User: The site I have in mind has a tryptophan on one of its helices, with a lysine and a glutamine close by on the same helix. The target is a GIY-YIG domain-containing protein from Gammaproteobacteria; the fold is best known from DNA-cutting enzymes.
Target sequence: MTETQQWHLYMIRCHGGELYTGVTTDVERRFKEHQAGGAKAAKYLRGRGPLQLAYHELIGDKRAAHQREWQVKQLSRTQKLQLIAKKEQGSN
A small helical binder of 66 residues is the starting template.
Starting binder sequence: SRDRAIVRRFVLEGEYDDAFQLAMNALDRTDSPSDKAFFSEVAELIRAYYEGGNGESLLEFVRANQ

In silico complex, binder last:
Amino acid sequence: MTETQQWHLYMIRCHGGELYTGVTTDVERRFKEHQAGGAKAAKYLRGRGPLQLAYHELIGDKRAAHQREWQVKQLSRTQKLQLIAKKEQGSN
Amino acid sequence: SRDRAIVRRFVLEGEYDDAFQLAMNALDRTDSPSDKAFFSEVAELIRAYYEGGNGESLLEFVRANQ
């Protein structure tokens, strides 16, 4: 059985409040890799723990996920926090 | 500042995604006009690189601002 992998966008909040944006097909696995701090963890996140998974959303195919990732990465920290807050409270 | 040195290191190591994300986080959290200008220019040069430019201007800027 072959199933198309679904891509998610996620954001991680660092201990100092910094936000890191990424995409993955498995949010739980990717977050655990970042928490472990080894070779699979993003260099930006090393030493910035404890980490919190602050946001994730299902995007769809890989191309769409990478397009969304680029859009989100260009947002200011304040704009990223607004995105997180809207998700937690629900959209109107 | 410490973030400025880390961003510079990431660029020189070819870690442009890490550099970009740190610079964007630092822009609205630093009070230093000099650091704000540095983070803003690095972010713009990385953006230009990803949008079809070359990396020569980014490397020149970072080397000049050691």
């Amino acid at each position: 059985m072959t199933e198309t992998q679904q891509w998610h966008l996620y954001m991680i909040r660092c201990h100092g409040g910094e936000l890191y944006t990424g995409v993955t097909t498995d949010v739980e696995r990717r977050f655990k890799e970042h928490q472990a701090g080894g070779a699979k963890a993003a260099k930006y996140l090393r030493g910035r723990g404890p980490l919190q998974l602050a946001y994730h959303e299902l995007i769809g195919d890989k191309r769409a996920a990478h397009q969304r990732e680029w859009q989100v990465k260009q947002l200011s920290r304040t704009q990223k926090l607004q995105l997180i807050a809207k998700k937690e409270q629900g959209s109107n | 500042s410490r973030d400025r040195a880390i961003v510079r290191r990431f660029v020189l190591e070819g870690e442009y995604d890490d550099a970009f994300q740190l610079a964007m986080n630092a822009l609205d959290r630093t009070d230093s006009p000099s650091d704000k200008a540095f983070f803003s220019e690095v972010a713009e040069l990385i953006r230009a690189y990803y949008e079809g430019g070359n990396g020569e201007s980014l490397l020149e800027f970072v080397r000049a601002n050691q």
What should I know before asking about replacements?

Model: That everything here is computed: a structure prediction model supplies both the complexes and the verdicts on binding, and no assay has measured any of it. The tryptophan is the target's Trp70, with Lys73 and Gln74 beside it. The binder's Phe20, Arg47 and Tyr50 rest on Trp70. Elsewhere, Phe10, Glu15 and Asp18 meet the target's Lys43, and helix 2 of the binder runs on past Tyr44 towards Glu18 and Leu19.

User: Start with a triple mutant, F10I + N25G + R29Q. The binder's Phe10, on helix 1, lies against target Lys43 and Tyr44. Asn25, on helix 2, sits on Glu18 and Leu19 and hydrogen-bonds to Tyr44 and the backbone of Leu19. Arg29 pairs with Glu18, though target Arg77 is also near. Does the set improve complementarity at the interface?

Model: No, binding is predicted to worsen, by a wide margin, so the template stays as it is. The model doesn't settle on a placement for the mutant, so there are no new contacts to read. Glycine has no side chain to replace asparagine's polar one, and glutamine has no charge to offer Glu18. Either could plausibly hurt, but the three replacements can't be separated.

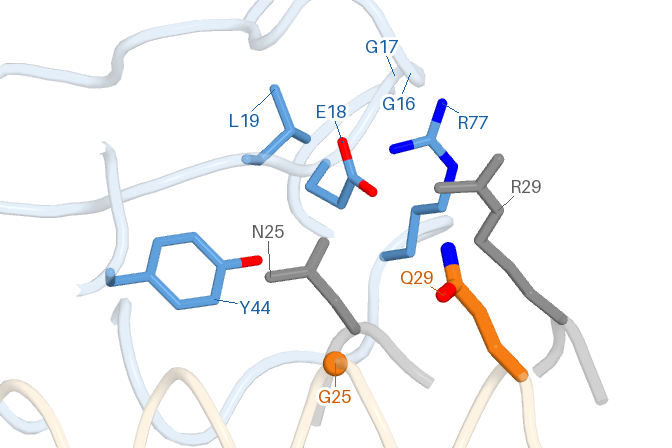
R29Q and N25G in close-up, with the old side chains gray, the new ones orange and the target's Gly16, Gly17, Glu18, Leu19, Tyr44 and Arg77 blue. Dashes in these pictures mark polar contacts in a single prediction; the description keeps to bonds found in a majority of the models.

User: Next, L22F alone. The binder's Leu22, on helix 2, packs against the target's Tyr44. Is the mutant a weaker or stronger partner?

Model: Weaker, according to the prediction, and plainly so; the template is kept. Phe22 still reaches Tyr44 and adds Arg48. Meanwhile Asn25 no longer rests on Leu19, and Asp28 loses its hydrogen bonds to Thr78. The bulkier ring may be costing its neighbors more than it gains.

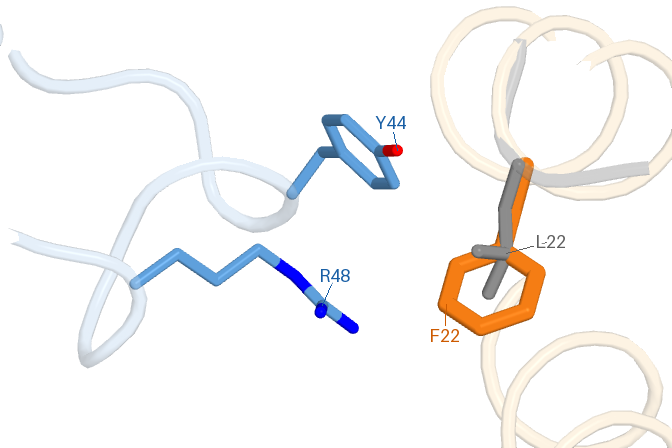
L22F in close-up, with the target's Tyr44 and Arg48.

User: Now two aspartates of helix 2 go at once, in D18W + D28Y. Asp18 sits on the target's Lys43 and Tyr44 and hydrogen-bonds to the backbone of Tyr44. Asp28 hydrogen-bonds to Thr78, side chain and backbone. Is the pair expected to increase affinity?

Model: No; a large decrease is expected, and the template doesn't change. The mutant has no dependable modelled pose. Both replacements trade a small, negatively charged side chain for a large aromatic one, which probably suits neither the hydrogen bonds nor the space available. Which of the two does more harm is left open.

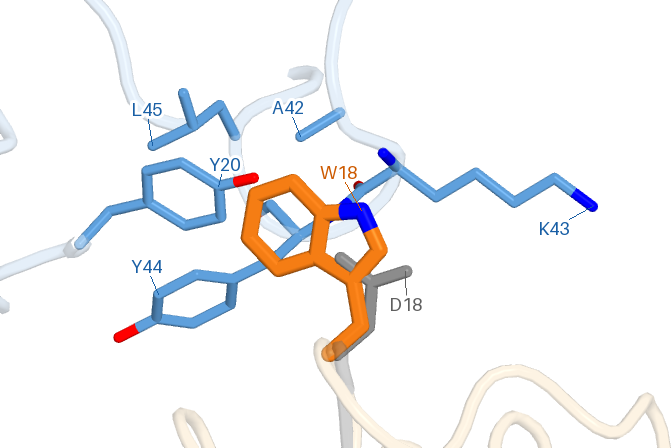
D18W laid onto the earlier design's pose, with the target's Tyr20, Ala42, Lys43, Tyr44 and Leu45.

User: Take F10W + Y50K. Phe10 covers Lys43 and Tyr44, as before, and the binder's Tyr50, on helix 3, lies against the target's Trp70. Does this mutant improve complementarity?

Model: Yes, binding is predicted to improve, and both replacements enter the template. Trp10 holds the same two target residues as Phe10, and Lys50 still rests on Trp70. The binder's Glu13 now forms a salt bridge with Lys43. There are costs too: Asn25 leaves Leu19, Asp28 loses Thr78, and two like-charged pairs come close, Asp17 with Glu69 and Arg29 with Arg48. A larger aromatic surface at position 10 may help, but the credit can't be divided between the two.

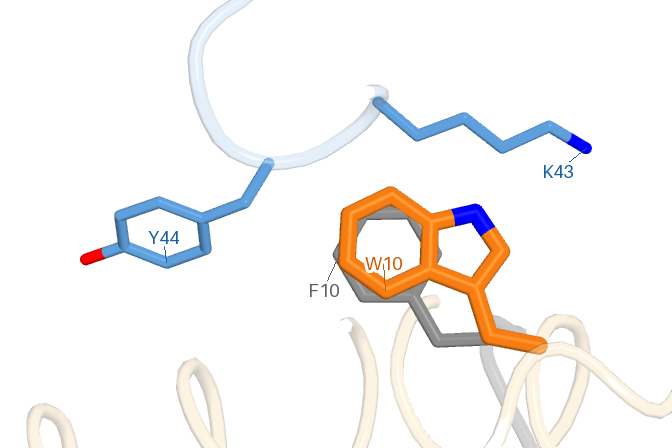
F10W in close-up, with the target's Lys43 and Tyr44.

User: On that template, F20L + D28E. Phe20, on helix 2, sits on the target's Trp70 and Lys73. Asp28 now only grazes Arg77. Weaker or stronger?

Model: Much weaker, by the prediction, so neither is carried forward. Leu20 keeps Trp70 but lets go of Lys73. Glu28 does gain something, touching Ser76 and hydrogen-bonding to the backbone of Arg77. Against that, the binder's Asp17 loses its salt bridge with Lys73, and Lys50 ends up near that same lysine, like charge facing like. Leucine offers less surface than phenylalanine and no ring, a likely part of the loss, though the pairing leaves it unproven.

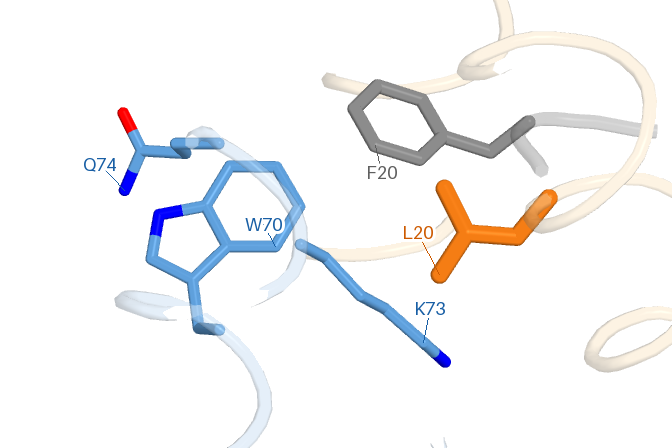
F20L in close-up, with the target's Trp70, Lys73 and Gln74.

User: Three neighbors on helix 2 come next, Q21N + L22K + N25Q. The binder's Gln21 touches the target's Tyr20 and Lys73 and hydrogen-bonds to the backbone of the target's Thr21. Leu22 packs on Tyr44. Asn25 touches Glu18 and hydrogen-bonds to Tyr44 and the backbone of Leu19. Is an increase in affinity expected?

Model: No; a steep decrease is expected, and the template stands. No trustworthy arrangement of the complex comes out, so the new contacts are unknown. Putting a charged lysine where a greasy leucine met Tyr44 is one plausible fault. The two amide swaps change only side-chain length, and their share can't be told apart from it.

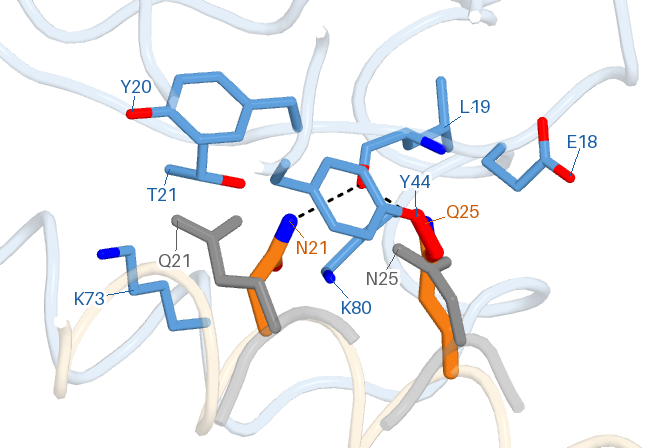
Q21N and N25Q in close-up, with the target's Glu18, Leu19, Tyr20, Thr21, Tyr44, Lys73 and Lys80.

User: Then a single replacement at the same place, Q21T. Gln21 has the contacts just described, with Tyr20, Lys73 and the backbone of Thr21. Does Q21T improve complementarity?

Model: Yes, binding is predicted to improve, and Thr21 joins the template. Surprisingly, the binder's new threonine touches less: it gives up all of those contacts and rests on Tyr44 instead. The two like-charged approaches, Asp17 to Glu69 and Arg29 to Arg48, also disappear. Relief from that repulsion may contribute, but the contacts alone don't fully account for the gain.

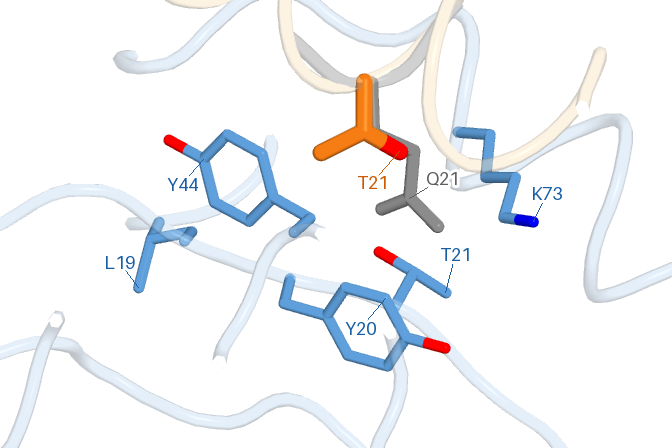
Q21T in close-up, with the target's Leu19, Tyr20, Thr21, Tyr44 and Lys73.

User: L22F returns, now with company: L12A + L22F + S57G. Leu22 lies on Tyr44. The binder's Leu12, on helix 1, and Ser57, on helix 4, have no steady contact with the target. Weaker or stronger?

Model: Stronger, the model predicts, and all three are carried forward. Phe22 rests on Tyr44, as leucine did, while Ala12 and Gly57 still touch nothing on the target. When L22F was tried alone on the starting design, Asn25 and Asp28 lost contacts; most of those were already absent from this template, so the ring may have less to disturb. Still, the gain belongs to the set, and the contacts don't say which member earns it.

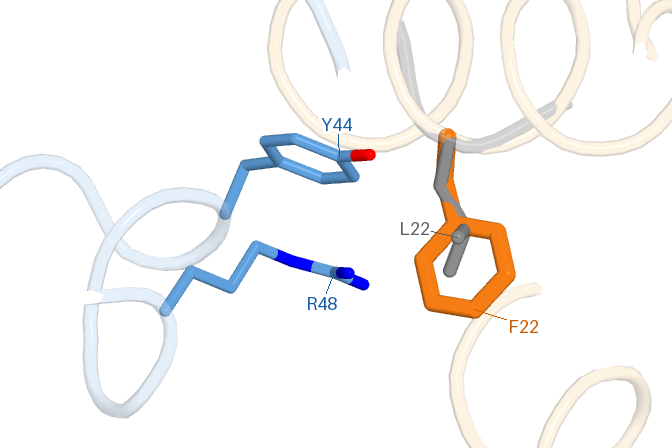
L22F in close-up, with the target's Tyr44 and Arg48.

User: Now W10L + D18W + R47W. Trp10 covers Lys43 and Tyr44. Asp18 touches the same two and hydrogen-bonds to the backbone of Tyr44. The binder's Arg47, on helix 3, lies on Trp70 and hydrogen-bonds to Gln74. Is affinity expected to rise?

Model: No; it is expected to fall sharply, and the template is unchanged. The model can't place this mutant with any certainty. The set removes an aromatic ring at 10, a negative charge at 18 and a positive charge at 47. Losing polar partners at the last two positions is a reasonable suspect, but no single replacement can be blamed.

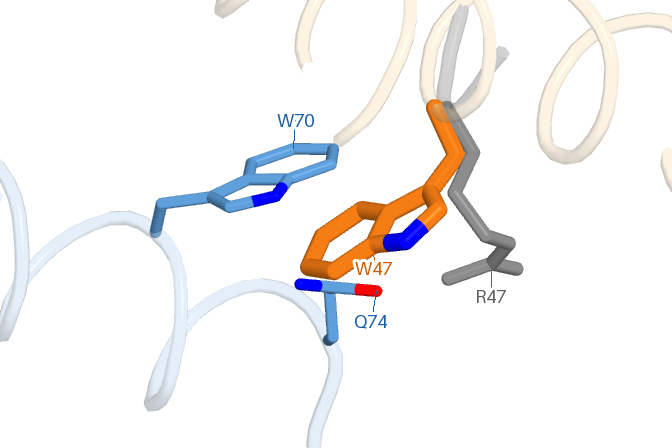
R47W laid onto the earlier design's pose, with the target's Trp70 and Gln74.

User: Another triple, D18V + K50P + E51V. Asp18 has the Lys43 and Tyr44 contacts already described. Lys50 rests on Trp70, and its neighbor Glu51 hydrogen-bonds to that tryptophan. Does the mutant improve complementarity?

Model: No, binding is predicted to worsen greatly, and the template remains. Once more there is no pose to rely on. Two acidic side chains become valine, which can't form their hydrogen bonds, and proline tends to disrupt a helix such as the one holding position 50. Any of these could matter; the mutant doesn't show which.

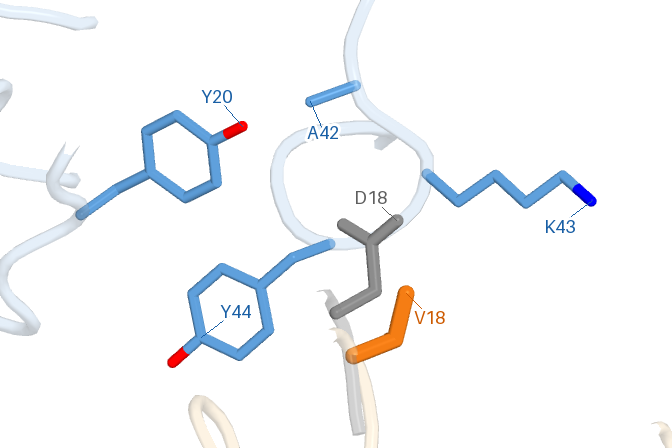
D18V in close-up, with the target's Tyr20, Ala42, Lys43 and Tyr44.

User: So isolate position 18 with D18L. The aspartate touches Lys43 and Tyr44 and hydrogen-bonds to the backbone of Tyr44. Weaker or stronger?

Model: Far weaker, by the prediction, and the template keeps its aspartate. Here the modelled contacts are readable. Leu18 still packs against both Lys43 and Tyr44, but the hydrogen bond is gone. Trp10 also loses its hold on those two residues, and Glu13 its salt bridge with Lys43. Leucine matches the greasy contact and not the charge or the hydrogen bond, so the polar part of aspartate's role is probably what counts.

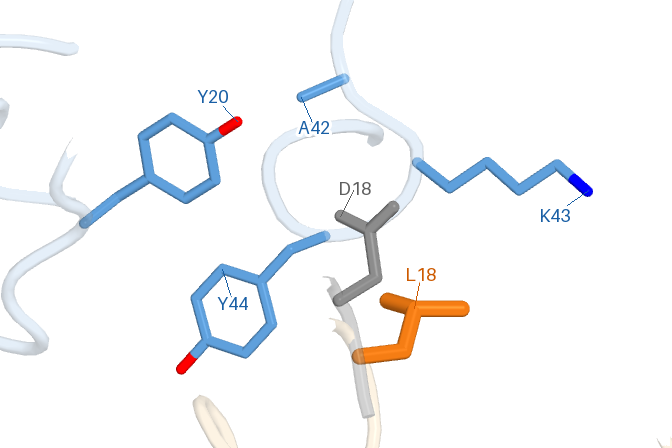
D18L in close-up, with the target's Tyr20, Ala42, Lys43 and Tyr44.

User: W10Y + T21I next. Trp10 lies on Lys43 and Tyr44, and the binder's Thr21 on Tyr44. Is an increase in affinity expected?

Model: No; a large decrease is expected, and neither is adopted. Ile21 actually reaches more of the target, touching Tyr20, Tyr44 and Lys73. Tyr10, though, keeps only Lys43, and Asp18 loses its packing on Lys43 and its hydrogen bond to the backbone of Tyr44. The smaller ring at 10 may cover less, but the bulkier side chain at 21 could equally be disturbing its neighbors.

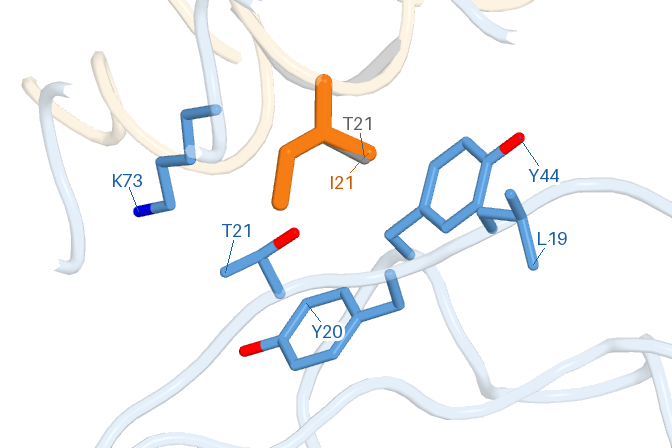
T21I in close-up, with the target's Leu19, Tyr20, Thr21, Tyr44 and Lys73.

User: Away from the contacts, P33A. The binder's Pro33, on helix 3, has no steady contact with the target. Does replacing it improve complementarity?

Model: No, binding is predicted to be about the same, and the template keeps proline. Ala33 doesn't meet the target either, which fits the lack of effect.

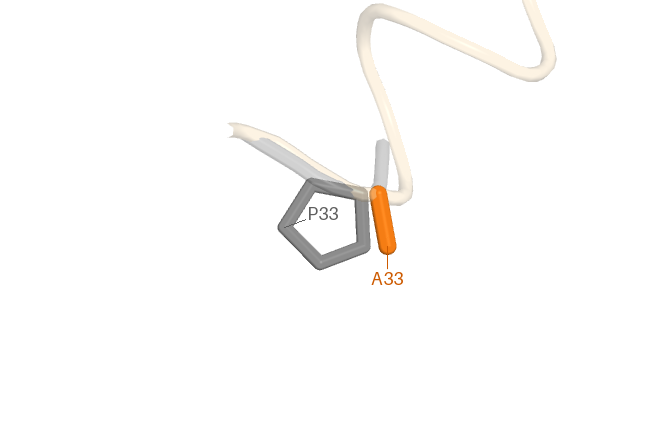
P33A in close-up, with no target residue near enough to be drawn.

User: D18W + N25M + E51Y, then. Asp18 and Glu51 have the hydrogen bonds already described, to the backbone of Tyr44 and to Trp70. Asn25 touches Glu18 and Tyr44 and hydrogen-bonds to Tyr44 and the backbone of Leu19. Weaker or stronger?

Model: Much weaker, the prediction says, and the template holds. The modelled complex is too uncertain to yield contacts. Two acids and an amide give way to two aromatics and a greasy chain, so the likely cost is polar partners. D18L shows that losing Asp18 can be enough by itself; what the other two add is unknown.

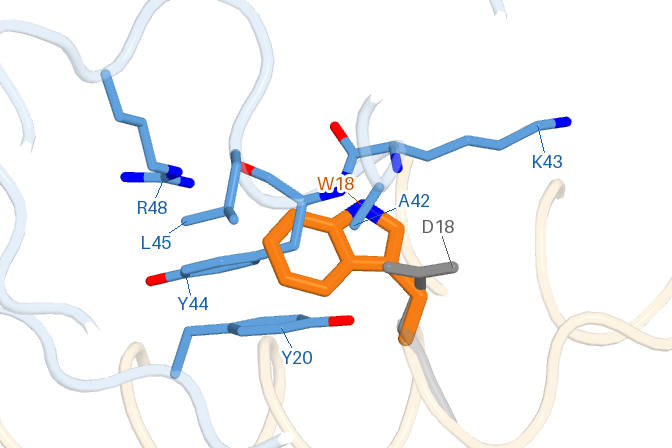
D18W laid onto the earlier design's pose, with the target's Tyr20, Ala42, Lys43, Tyr44, Leu45 and Arg48.

User: What of N25Q + K50L? Asn25 has the contacts just listed, and Lys50 rests on Trp70. Is this mutant expected to gain affinity?

Model: No; a marked loss is expected, and both positions stay as they are. The model offers no firm pose. Glutamine keeps the amide but is longer, which may not suit the spot asparagine fills. Leucine drops the lysine's charge. The two effects aren't separated.

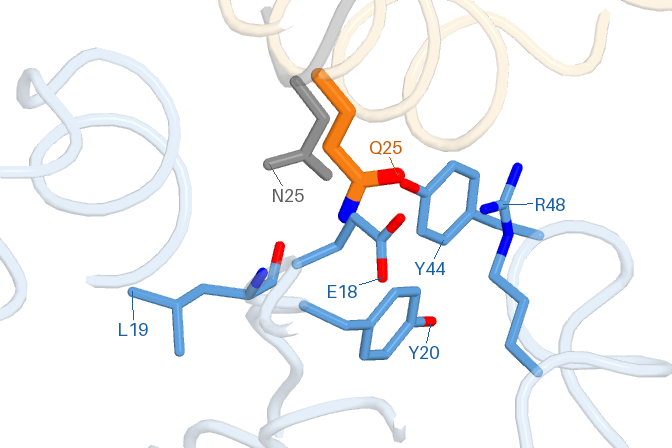
N25Q laid onto the earlier design's pose, with the target's Glu18, Leu19, Tyr20, Tyr44 and Arg48.

User: M24H by itself. The binder's Met24, on helix 2, lies against the target's Gln74. Does histidine improve complementarity there?

Model: No, binding is predicted to stay about level, so methionine is retained. His24 still touches Gln74 and adds hydrogen bonds to the backbone of Gln74 and Leu75. In exchange, Asn25 stops packing on Glu18 and Tyr44. The gains and losses may simply offset each other.

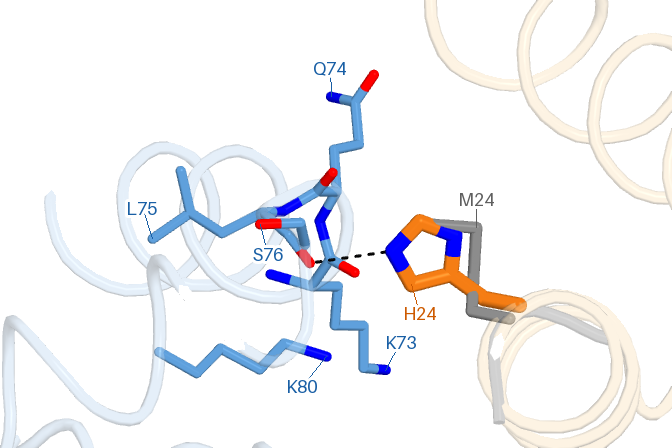
M24H in close-up, with the target's Lys73, Gln74, Leu75, Ser76 and Lys80.

User: F20L + N25L puts leucine at two positions of helix 2. Phe20 lies on Trp70, Lys73 and Gln74; Asn25 has its contacts with Glu18, Leu19 and Tyr44. Weaker or stronger?

Model: Considerably weaker, by the prediction, and the template is kept. No reliable pose emerges. Leucine can't make asparagine's hydrogen bonds, and it lacks phenylalanine's ring. Both are plausible causes, and the pair doesn't rank them.

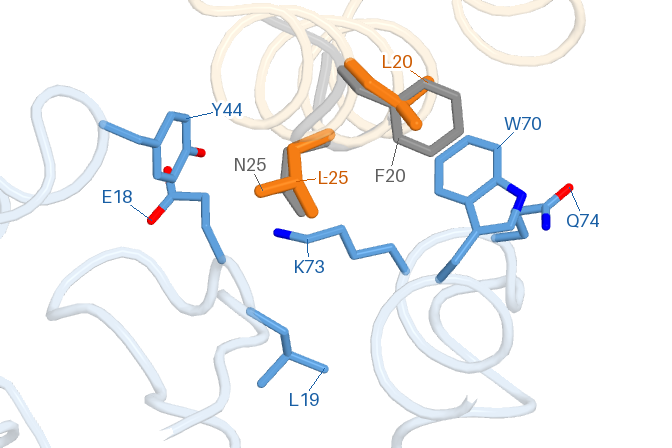
N25L and F20L laid onto the earlier design's pose, with the target's Glu18, Leu19, Tyr44, Trp70, Lys73 and Gln74.

User: A gentler pair, F22M + R47Q. Phe22 sits on Tyr44, and Arg47 lies on Trp70 and hydrogen-bonds to Gln74. Is affinity expected to increase?

Model: No; a large decrease is expected, and neither replacement is kept. Yet Met22 still touches Tyr44, and Gln47 keeps both the Trp70 packing and the Gln74 hydrogen bond. The only listed loss is Asn25's packing on Tyr44. The contacts don't explain a drop of this size; the missing ring and the missing positive charge are only candidates.

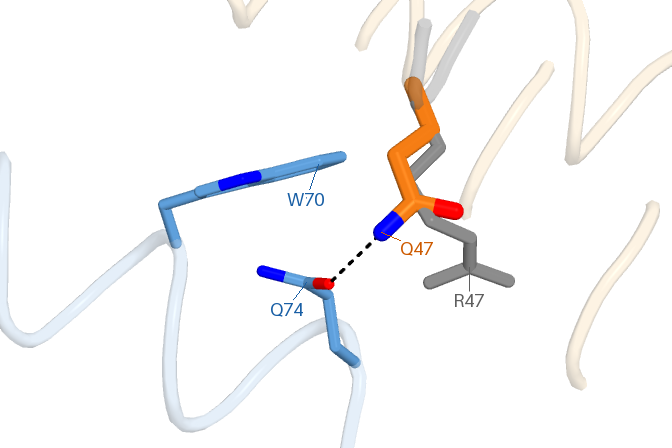
R47Q in close-up, with the target's Trp70 and Gln74.

User: And T21V + R29G + R47E? Thr21 rests on Tyr44, Arg29 pairs with Glu18, and Arg47 has its contacts with Trp70 and Gln74. Does this set improve complementarity?

Model: No, binding is predicted to worsen heavily, and the template is unchanged. The mutant's pose can't be trusted. Glycine abandons the salt bridge with Glu18, and glutamate reverses the charge at 47. Those are the likelier faults, since valine is close to threonine in size, but nothing here isolates them.

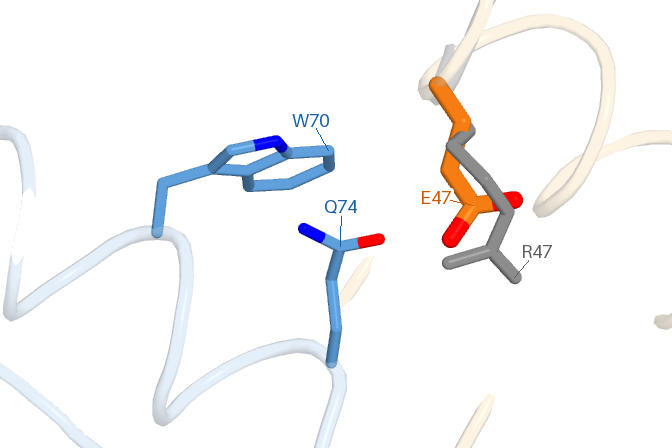
R47E laid onto the earlier design's pose, with the target's Trp70 and Gln74.

User: Which design stands at the end?

Model: The template carrying F10W, Y50K, Q21T, L12A, L22F and S57G. It is predicted to bind far better than the starting design, and its modelled interface is a confident one.
Final binder sequence: SRDRAIVRRWVAEGEYDDAFTFAMNALDRTDSPSDKAFFSEVAELIRAYKEGGNGEGLLEFVRANQ

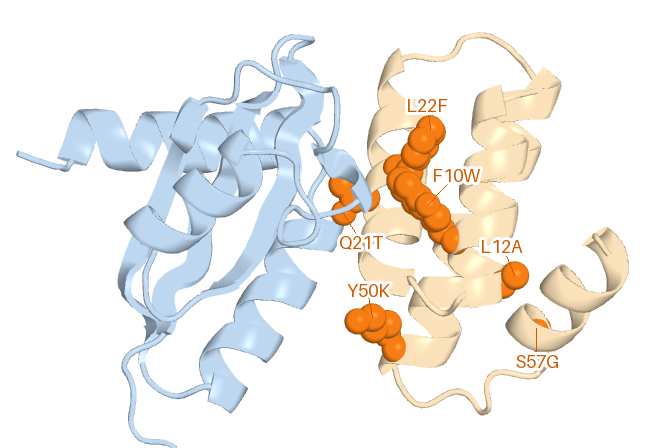
The whole final complex, with the target pale blue, the binder pale orange and the side chains that differ from the start as orange spheres.

User: So what does this target want from a binder?

Model: Around target Lys43 and Tyr44, the predictions favor a broad aromatic at position 10 and acids nearby. Trp10 is in the best design, and mutants with isoleucine, leucine or tyrosine there all fare badly, though always alongside other replacements. Asp18 is the firmest lesson: leucine alone costs a great deal, and every mutant with tryptophan or valine there falls too. Glu13 and Glu15 add salt bridges to Lys43 but are never tested directly.

Around Trp70, they favor Phe20, Arg47 and Lys50, with Glu51 hydrogen-bonding to the tryptophan. Leucine at 20, tryptophan, glutamine or glutamate at 47, and proline or leucine at 50 appear only in losing sets, so each is a caution and not a proven fault.

Along the rest of helix 2, Asn25 and Arg29 look worth keeping for their polar contacts with Glu18, Leu19 and Tyr44, again on evidence from combined replacements. Position 21 favors a modest threonine over glutamine, a result seen in isolation. Position 22 depends on context: phenylalanine loses alone on the starting design, yet belongs to a winning set later. Position 24 accepts methionine or histidine.

What to avoid, above all, is trading a charged or hydrogen-bonding side chain for a greasy one merely because it can still touch the same surface. Leu18 does exactly that, and the predicted binding drops sharply.